Interviewer: The target is a glycosyl hydrolase-related protein from Actinomycetes: MAGGYAMNLPLLTVKGGAAAVPDPLVTTDGDAAVIEAIKLADDRSGDVIVRLYESLGGQAATVVRPAFPIASVVETDLLERPIAEVAHDGGGVPLRLRAFQIRTLRIRPCPGLRR

The starting minibinder is: QDAADRPRRVFALFRTEDGRSAARPFALRGNRLRPLSAAEALDPDFEPDAADAPESRTIEEYRRYGNARFIDNGVEIQ

The predicted pose of the binder on its target:
Amino acid sequence: MAGGYAMNLPLLTVKGGAAAVPDPLVTTDGDAAVIEAIKLADDRSGDVIVRLYESLGGQAATVVRPAFPIASVVETDLLERPIAEVAHDGGGVPLRLRAFQIRTLRIRPCPGLRR
Amino acid sequence: QDAADRPRRVFALFRTEDGRSAARPFALRGNRLRPLSAAEALDPDFEPDAADAPESRTIEEYRRYGNARFIDNGVEIQ
């Protein structure tokens, strides 16, 4: 059963047309991991910072999927201090979350010169 | 000139039809949004043309139809 509007929200994606609703820059797999916040890093590096949390009260596995090839991923704390490198496969970041766990990733895109 | 006149990069947090979480990039100018491609969204020197897109929508329109939440520099905006 949809909680609120989830099953019937094609109106926004359809009414705006392709030009009015852009492709996602980042998605998560499954319905348990939720993007809470996203920003570009203030240092103008082009890095994308994504904060996500587990929303259903159980363990969840997800894959964070940027719309860009990944050069590196670092997990940060809630103060955006780097903790550790995080494994990725170039296009996705597999993660596990405990119930209501918050994780913050700093994702560096390939600059398009990664040839 | 004044950086406040340039569009700001914001993200809309949506759910897909199958329930996944998604962040979609927009330029915000005043209360109007225009979609960005991934390349535009990632460009650290983001400076779109000053001309307004006639097909842009207001933030309120997006919230009404999509229940979207908008994030500016990591912080939800009204």

All structures and binding effects here come from computation, not measurement.

What would you expect the binder substitutions G19->A/S21->D/A41->K/N67->K to do to binding?

Designer: Probably weaken it greatly; no reliable complex is predicted. In the starting binder, S21 on strand 2 hydrogen-bonds to target T28 and I35, and A41 rests against target L25. Charges may suit these snug sites poorly, but no single substitution can be blamed. The start remains the current lead.

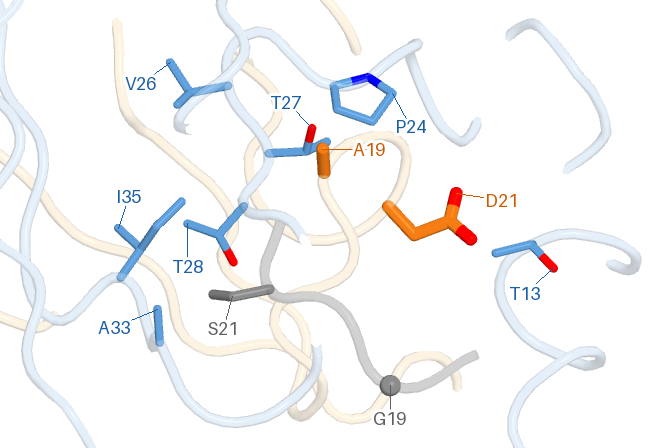
S21->D and G19->A laid onto the earlier pose near target T28 and I35, with old side chains gray, new ones orange and target residues blue. Dashes in these pictures mark polar contacts in a single prediction; the text follows the consensus of the predictions, so the two can differ.

Interviewer: Is F11->D/L13->I/R15->K/N67->L a help, a hindrance or neither?

Designer: Neither, in the prediction, so the lead stays. On binder strand 1, D11 keeps phenylalanine's contact with target I38 but loses L25, while I13 keeps target I35 but loses E36. The pose shifts, and a new hydrogen bond from binder R20 to target T27 may compensate.

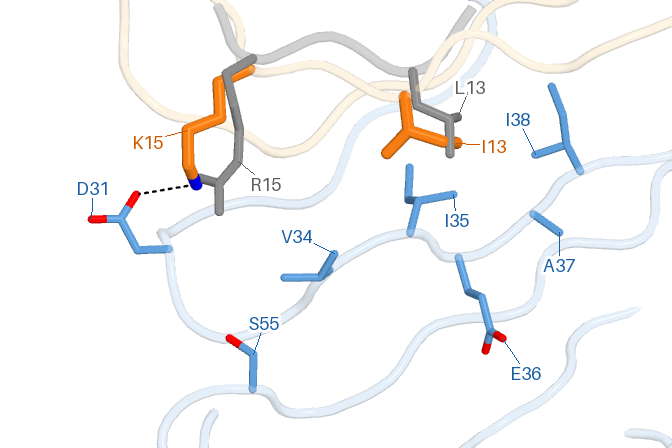
L13->I and R15->K near target D31, V34 and I35.

Interviewer: Is R9->I harmful or helpful to the complex?

Designer: Roughly neutral, as modelled, and it is not kept. Either side chain lies against target L40, suggesting that this strand 1 contact needs no charge.

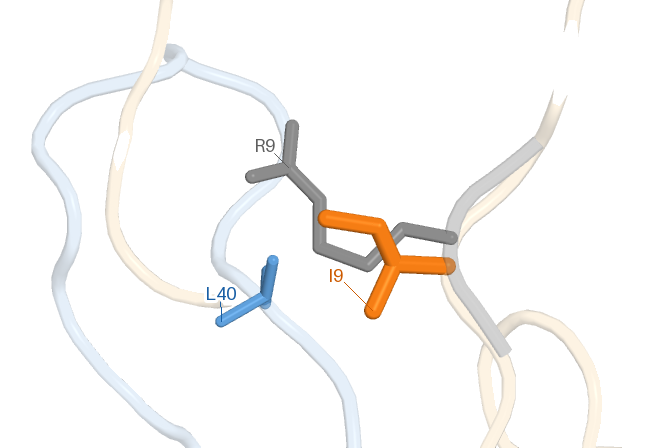
R9->I beside target L40.

Interviewer: My colleague thinks R24->Y binds more poorly than the current lead. Does it?

Designer: No, predicted binding is comparable, and R24 stays. Tyrosine on strand 2 still covers target V21, P22 and P24, though the hydrogen bond to P22's backbone disappears. That bond seems dispensable.

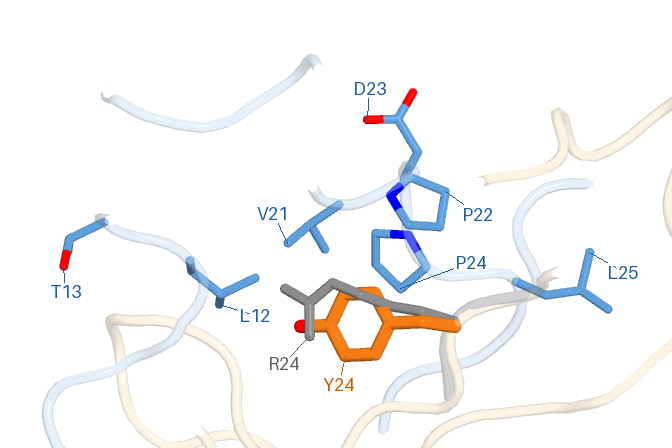
R24->Y beside target V21, P22 and P24.

Interviewer: What would you expect from L13->I alone?

Designer: Stronger predicted binding, making this the current lead. Isoleucine retains target I35 and gives up E36, whose backbone gains a hydrogen bond from binder R69. Its branched shape suits strands and may help the neighboring residues settle.

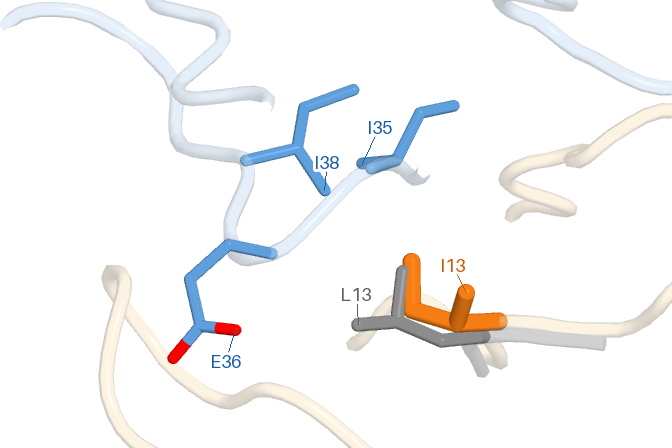
L13->I beside target I35, E36 and I38.

Interviewer: What is your verdict on R69->Y/I71->V/N73->I?

Designer: A predicted hindrance, so it is dropped. On binder strand 4, tyrosine loses arginine's hydrogen bonds to the backbone of target I35 and E36, and the shorter valine no longer reaches target A37. Either loss could matter. Binder loop position 73 only grazes the target before and after.

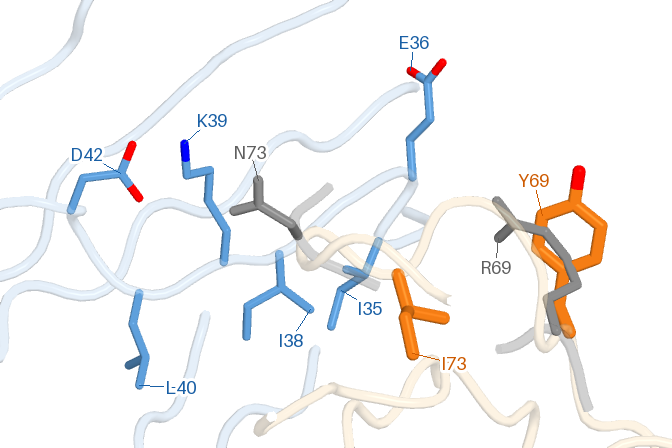
R69->Y and N73->I near target I35, E36 and K39.

Interviewer: Does E17->G/D45->I/R57->E harm or help the complex?

Designer: Neither, by the computation, and the lead is unchanged. Among these loop substitutions, I45 forfeits a salt bridge to target R44. Meanwhile binder E57 settles against target K15, which also forms a salt bridge with binder E61. The gains and losses may cancel.

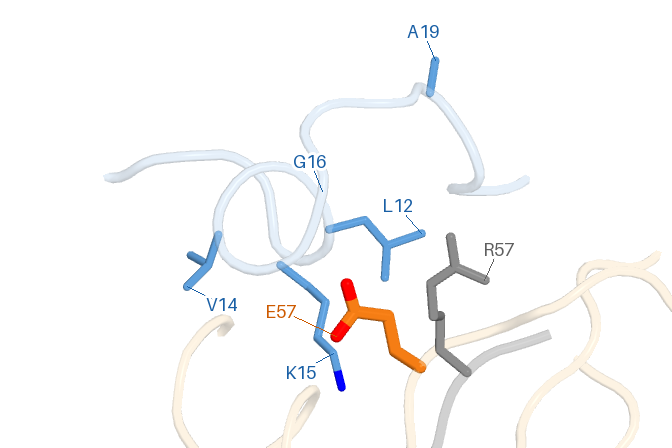
R57->E near target V14, K15 and G16.

Interviewer: Is R9->W/F14->W/R15->M a poorer binder, as my colleague suspects?

Designer: Yes, it is predicted to be, and is discarded. Along binder strand 1, W9 still meets target L40, position 14 moves from target L9 to V21 and P24, and methionine cannot reproduce arginine's hydrogen bond to target D31's backbone. The pose shifts, taking binder P25 and F26 off target P22. The individual effects cannot be separated.

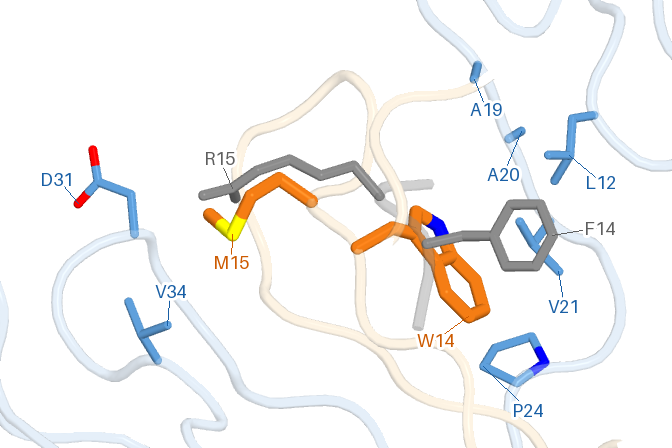
F14->W and R15->M near target V21, P24 and D31.

Interviewer: What should R9->A/I13->F/F14->M/R57->E do to binding?

Designer: I expect it to weaken, so the lead stands. Binder F13 reaches target E36 and I38 as well as I35, but A9 loses target L40, and M14 trades target L9 for V21. Hydrogen bonds to target D31, T28 and I38 are lost, perhaps because the larger ring crowds the interface.

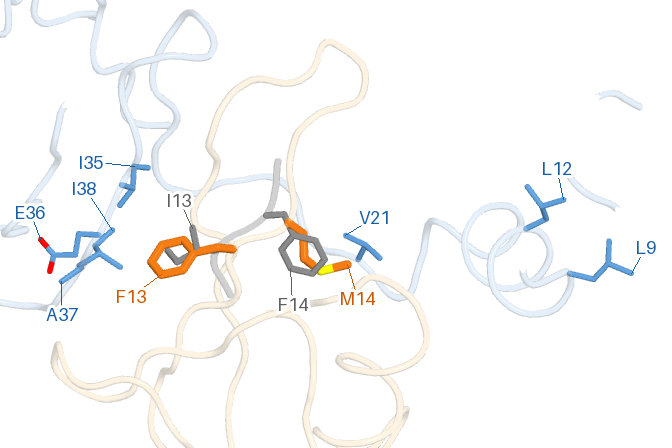
I13->F and F14->M near target V21, I35 and I38.

Interviewer: Is E17->P/Y65->R/N67->G/E76->P a help or a hindrance?

Designer: Neither, really, as modelled, and it is not adopted. Binder Y65 on helix 2 leans on target L12 and V14, whereas arginine only skims that region. Binder Y62 picks up target L11, possibly compensating. The substituted loop residues make no lasting contact.

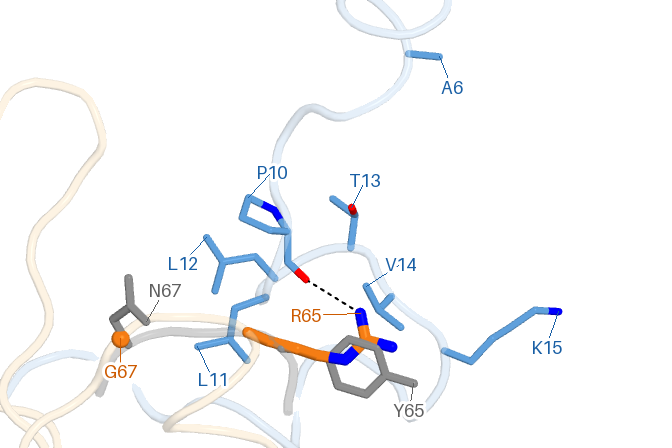
Y65->R and N67->G near target L11, L12 and V14.

Interviewer: Would R9->S/P25->N/R69->M be harmful or helpful?

Designer: Very harmful in the prediction, so it is rejected. Serine loses target L40, asparagine loosens strand 2's contact with target P22 and L25, and methionine loses the hydrogen bonds to target I35 and E36. The pose shifts, plausibly because several supports go together.

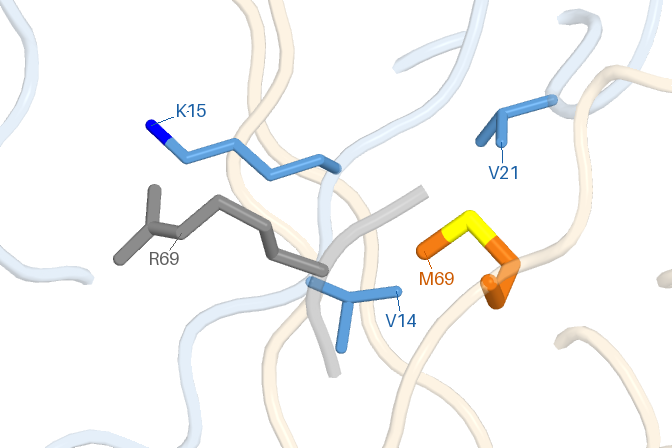
R69->M, with the old binder laid onto the new pose, near target V14, K15 and V21.

Interviewer: My colleague expects R9->P/S21->T/R69->E to trail the current lead. Do you agree?

Designer: Yes, computed binding is weaker, and the lead holds. Binder P9 still touches target L40, and T21 preserves serine's contacts while adding a hydrogen bond to target T28. Glutamate, however, cannot donate arginine's hydrogen bonds to the target backbone, a plausible cause. The backbone bond between binder G74 and target I38 also goes.

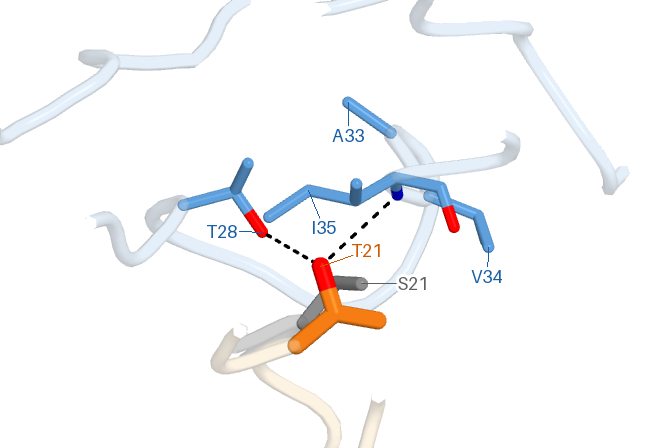
S21->T beside target T28, V34 and I35.

Interviewer: What do you expect from F14->W/E55->N/G66->L/I71->L?

Designer: Stronger modelled binding, and all four substitutions enter the current lead. Binder position 14 moves from target L9 to P24, L66 on helix 2 reaches target V21 where glycine offers no side chain, and L71 keeps target A37. Binder N55 makes no steady contact. Broader nonpolar coverage may explain the gain, though no substitution is isolated.

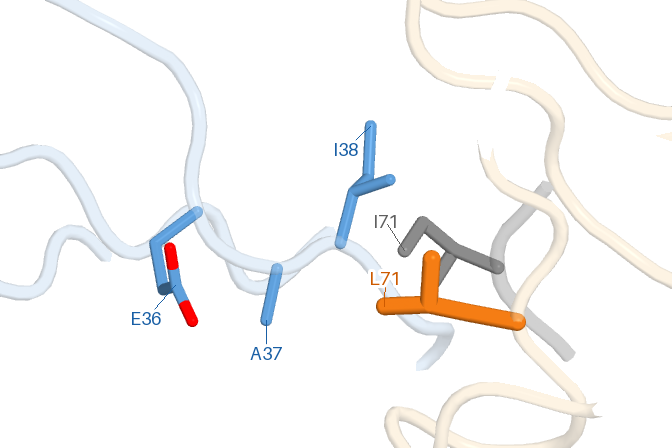
I71->L beside target E36, A37 and I38.

Interviewer: And your verdict on I13->A?

Designer: Neither help nor hindrance is predicted, so I13 stays. Isoleucine touches target I35, A37 and I38, while alanine merely brushes I35. The contacts do not explain why that costs so little.

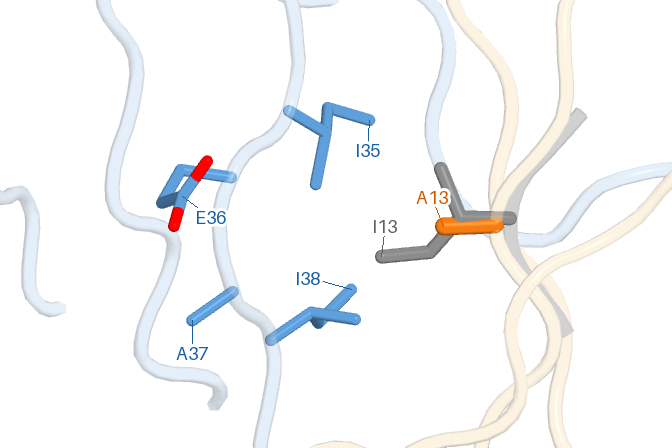
I13->A beside target I35, A37 and I38.

Interviewer: Is W14->Y/E17->P/A27->V/Y65->E harmful or helpful?

Designer: Roughly neutral by computation, and not carried forward. Tyrosine makes less contact with target P24 than tryptophan does, and binder L66 loses target V21, so neither contact appears essential. The other substituted positions have no stable target contact either way.

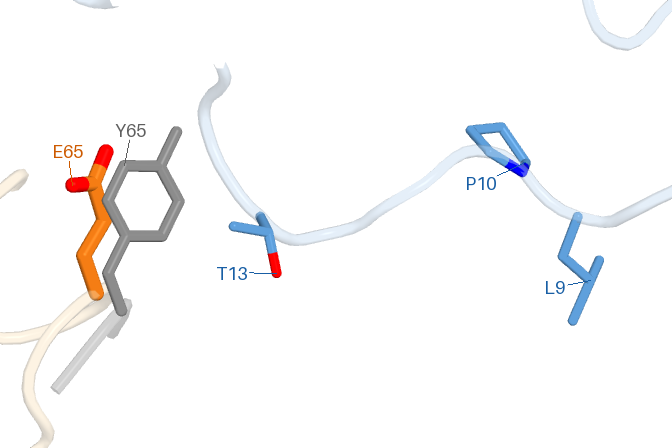
Y65->E near target L9, P10 and T13.

Interviewer: Does F46->R/D49->E/N67->G bind more poorly, as my colleague thinks?

Designer: No, it is predicted to bind more strongly and becomes the current lead. None of these binder loop positions steadily touches the target before or after, so the contacts leave the gain unexplained.

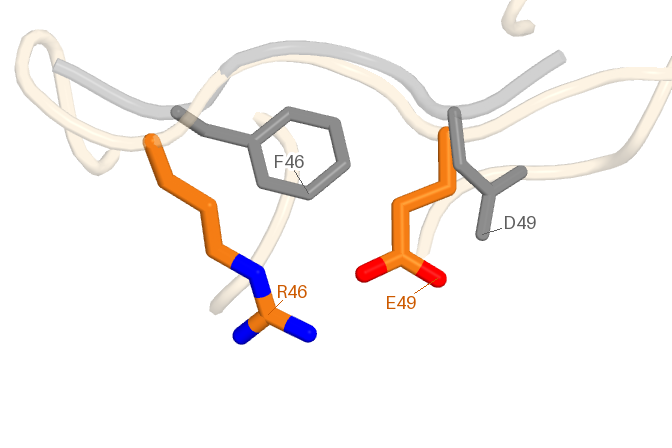
F46->R and D49->E, with no target residue close enough to draw.

Interviewer: Which design is best overall?

Designer: That one, carrying L13->I/F14->W/F46->R/D49->E/E55->N/G66->L/N67->G/I71->L. It is predicted to bind far better than the start, with a confidently modelled interface: QDAADRPRRVFAIWRTEDGRSAARPFALRGNRLRPLSAAEALDPDREPEAADAPNSRTIEEYRRYLGARFLDNGVEIQ

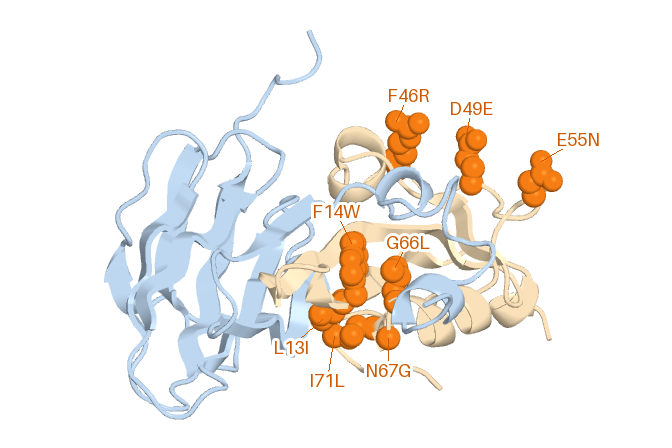
The final complex, with the target pale blue, the binder pale orange and side chains that differ from the start as orange spheres.

Interviewer: What does this target want from a binder?

Designer: The predictions favor a strand that pairs with the target's backbone, through binder S21 at target T28 and binder A23 at target L25 and V26. Keep those binder side chains small and uncharged.

Around it, they favor nonpolar cover: binder F11 over target L25 and I38, binder P25 against target L25, and binder L71 against target A37. Binder W14 and L66 cover target P24 and V21, although those contacts, like F11's, show some tolerance. At binder position 13, isoleucine beats leucine, yet alanine does about as well in a later background. Binder position 9 accepts arginine or isoleucine against target L40.

They also favor arginines at binder positions 15 and 69, donating hydrogen bonds to the backbone of target D31 and E36. Every variant replacing R69 fares worse, though always alongside other substitutions. With the same caveat, avoid aspartate at binder position 21, phenylalanine at 13, asparagine at 25, and alanine or serine at 9.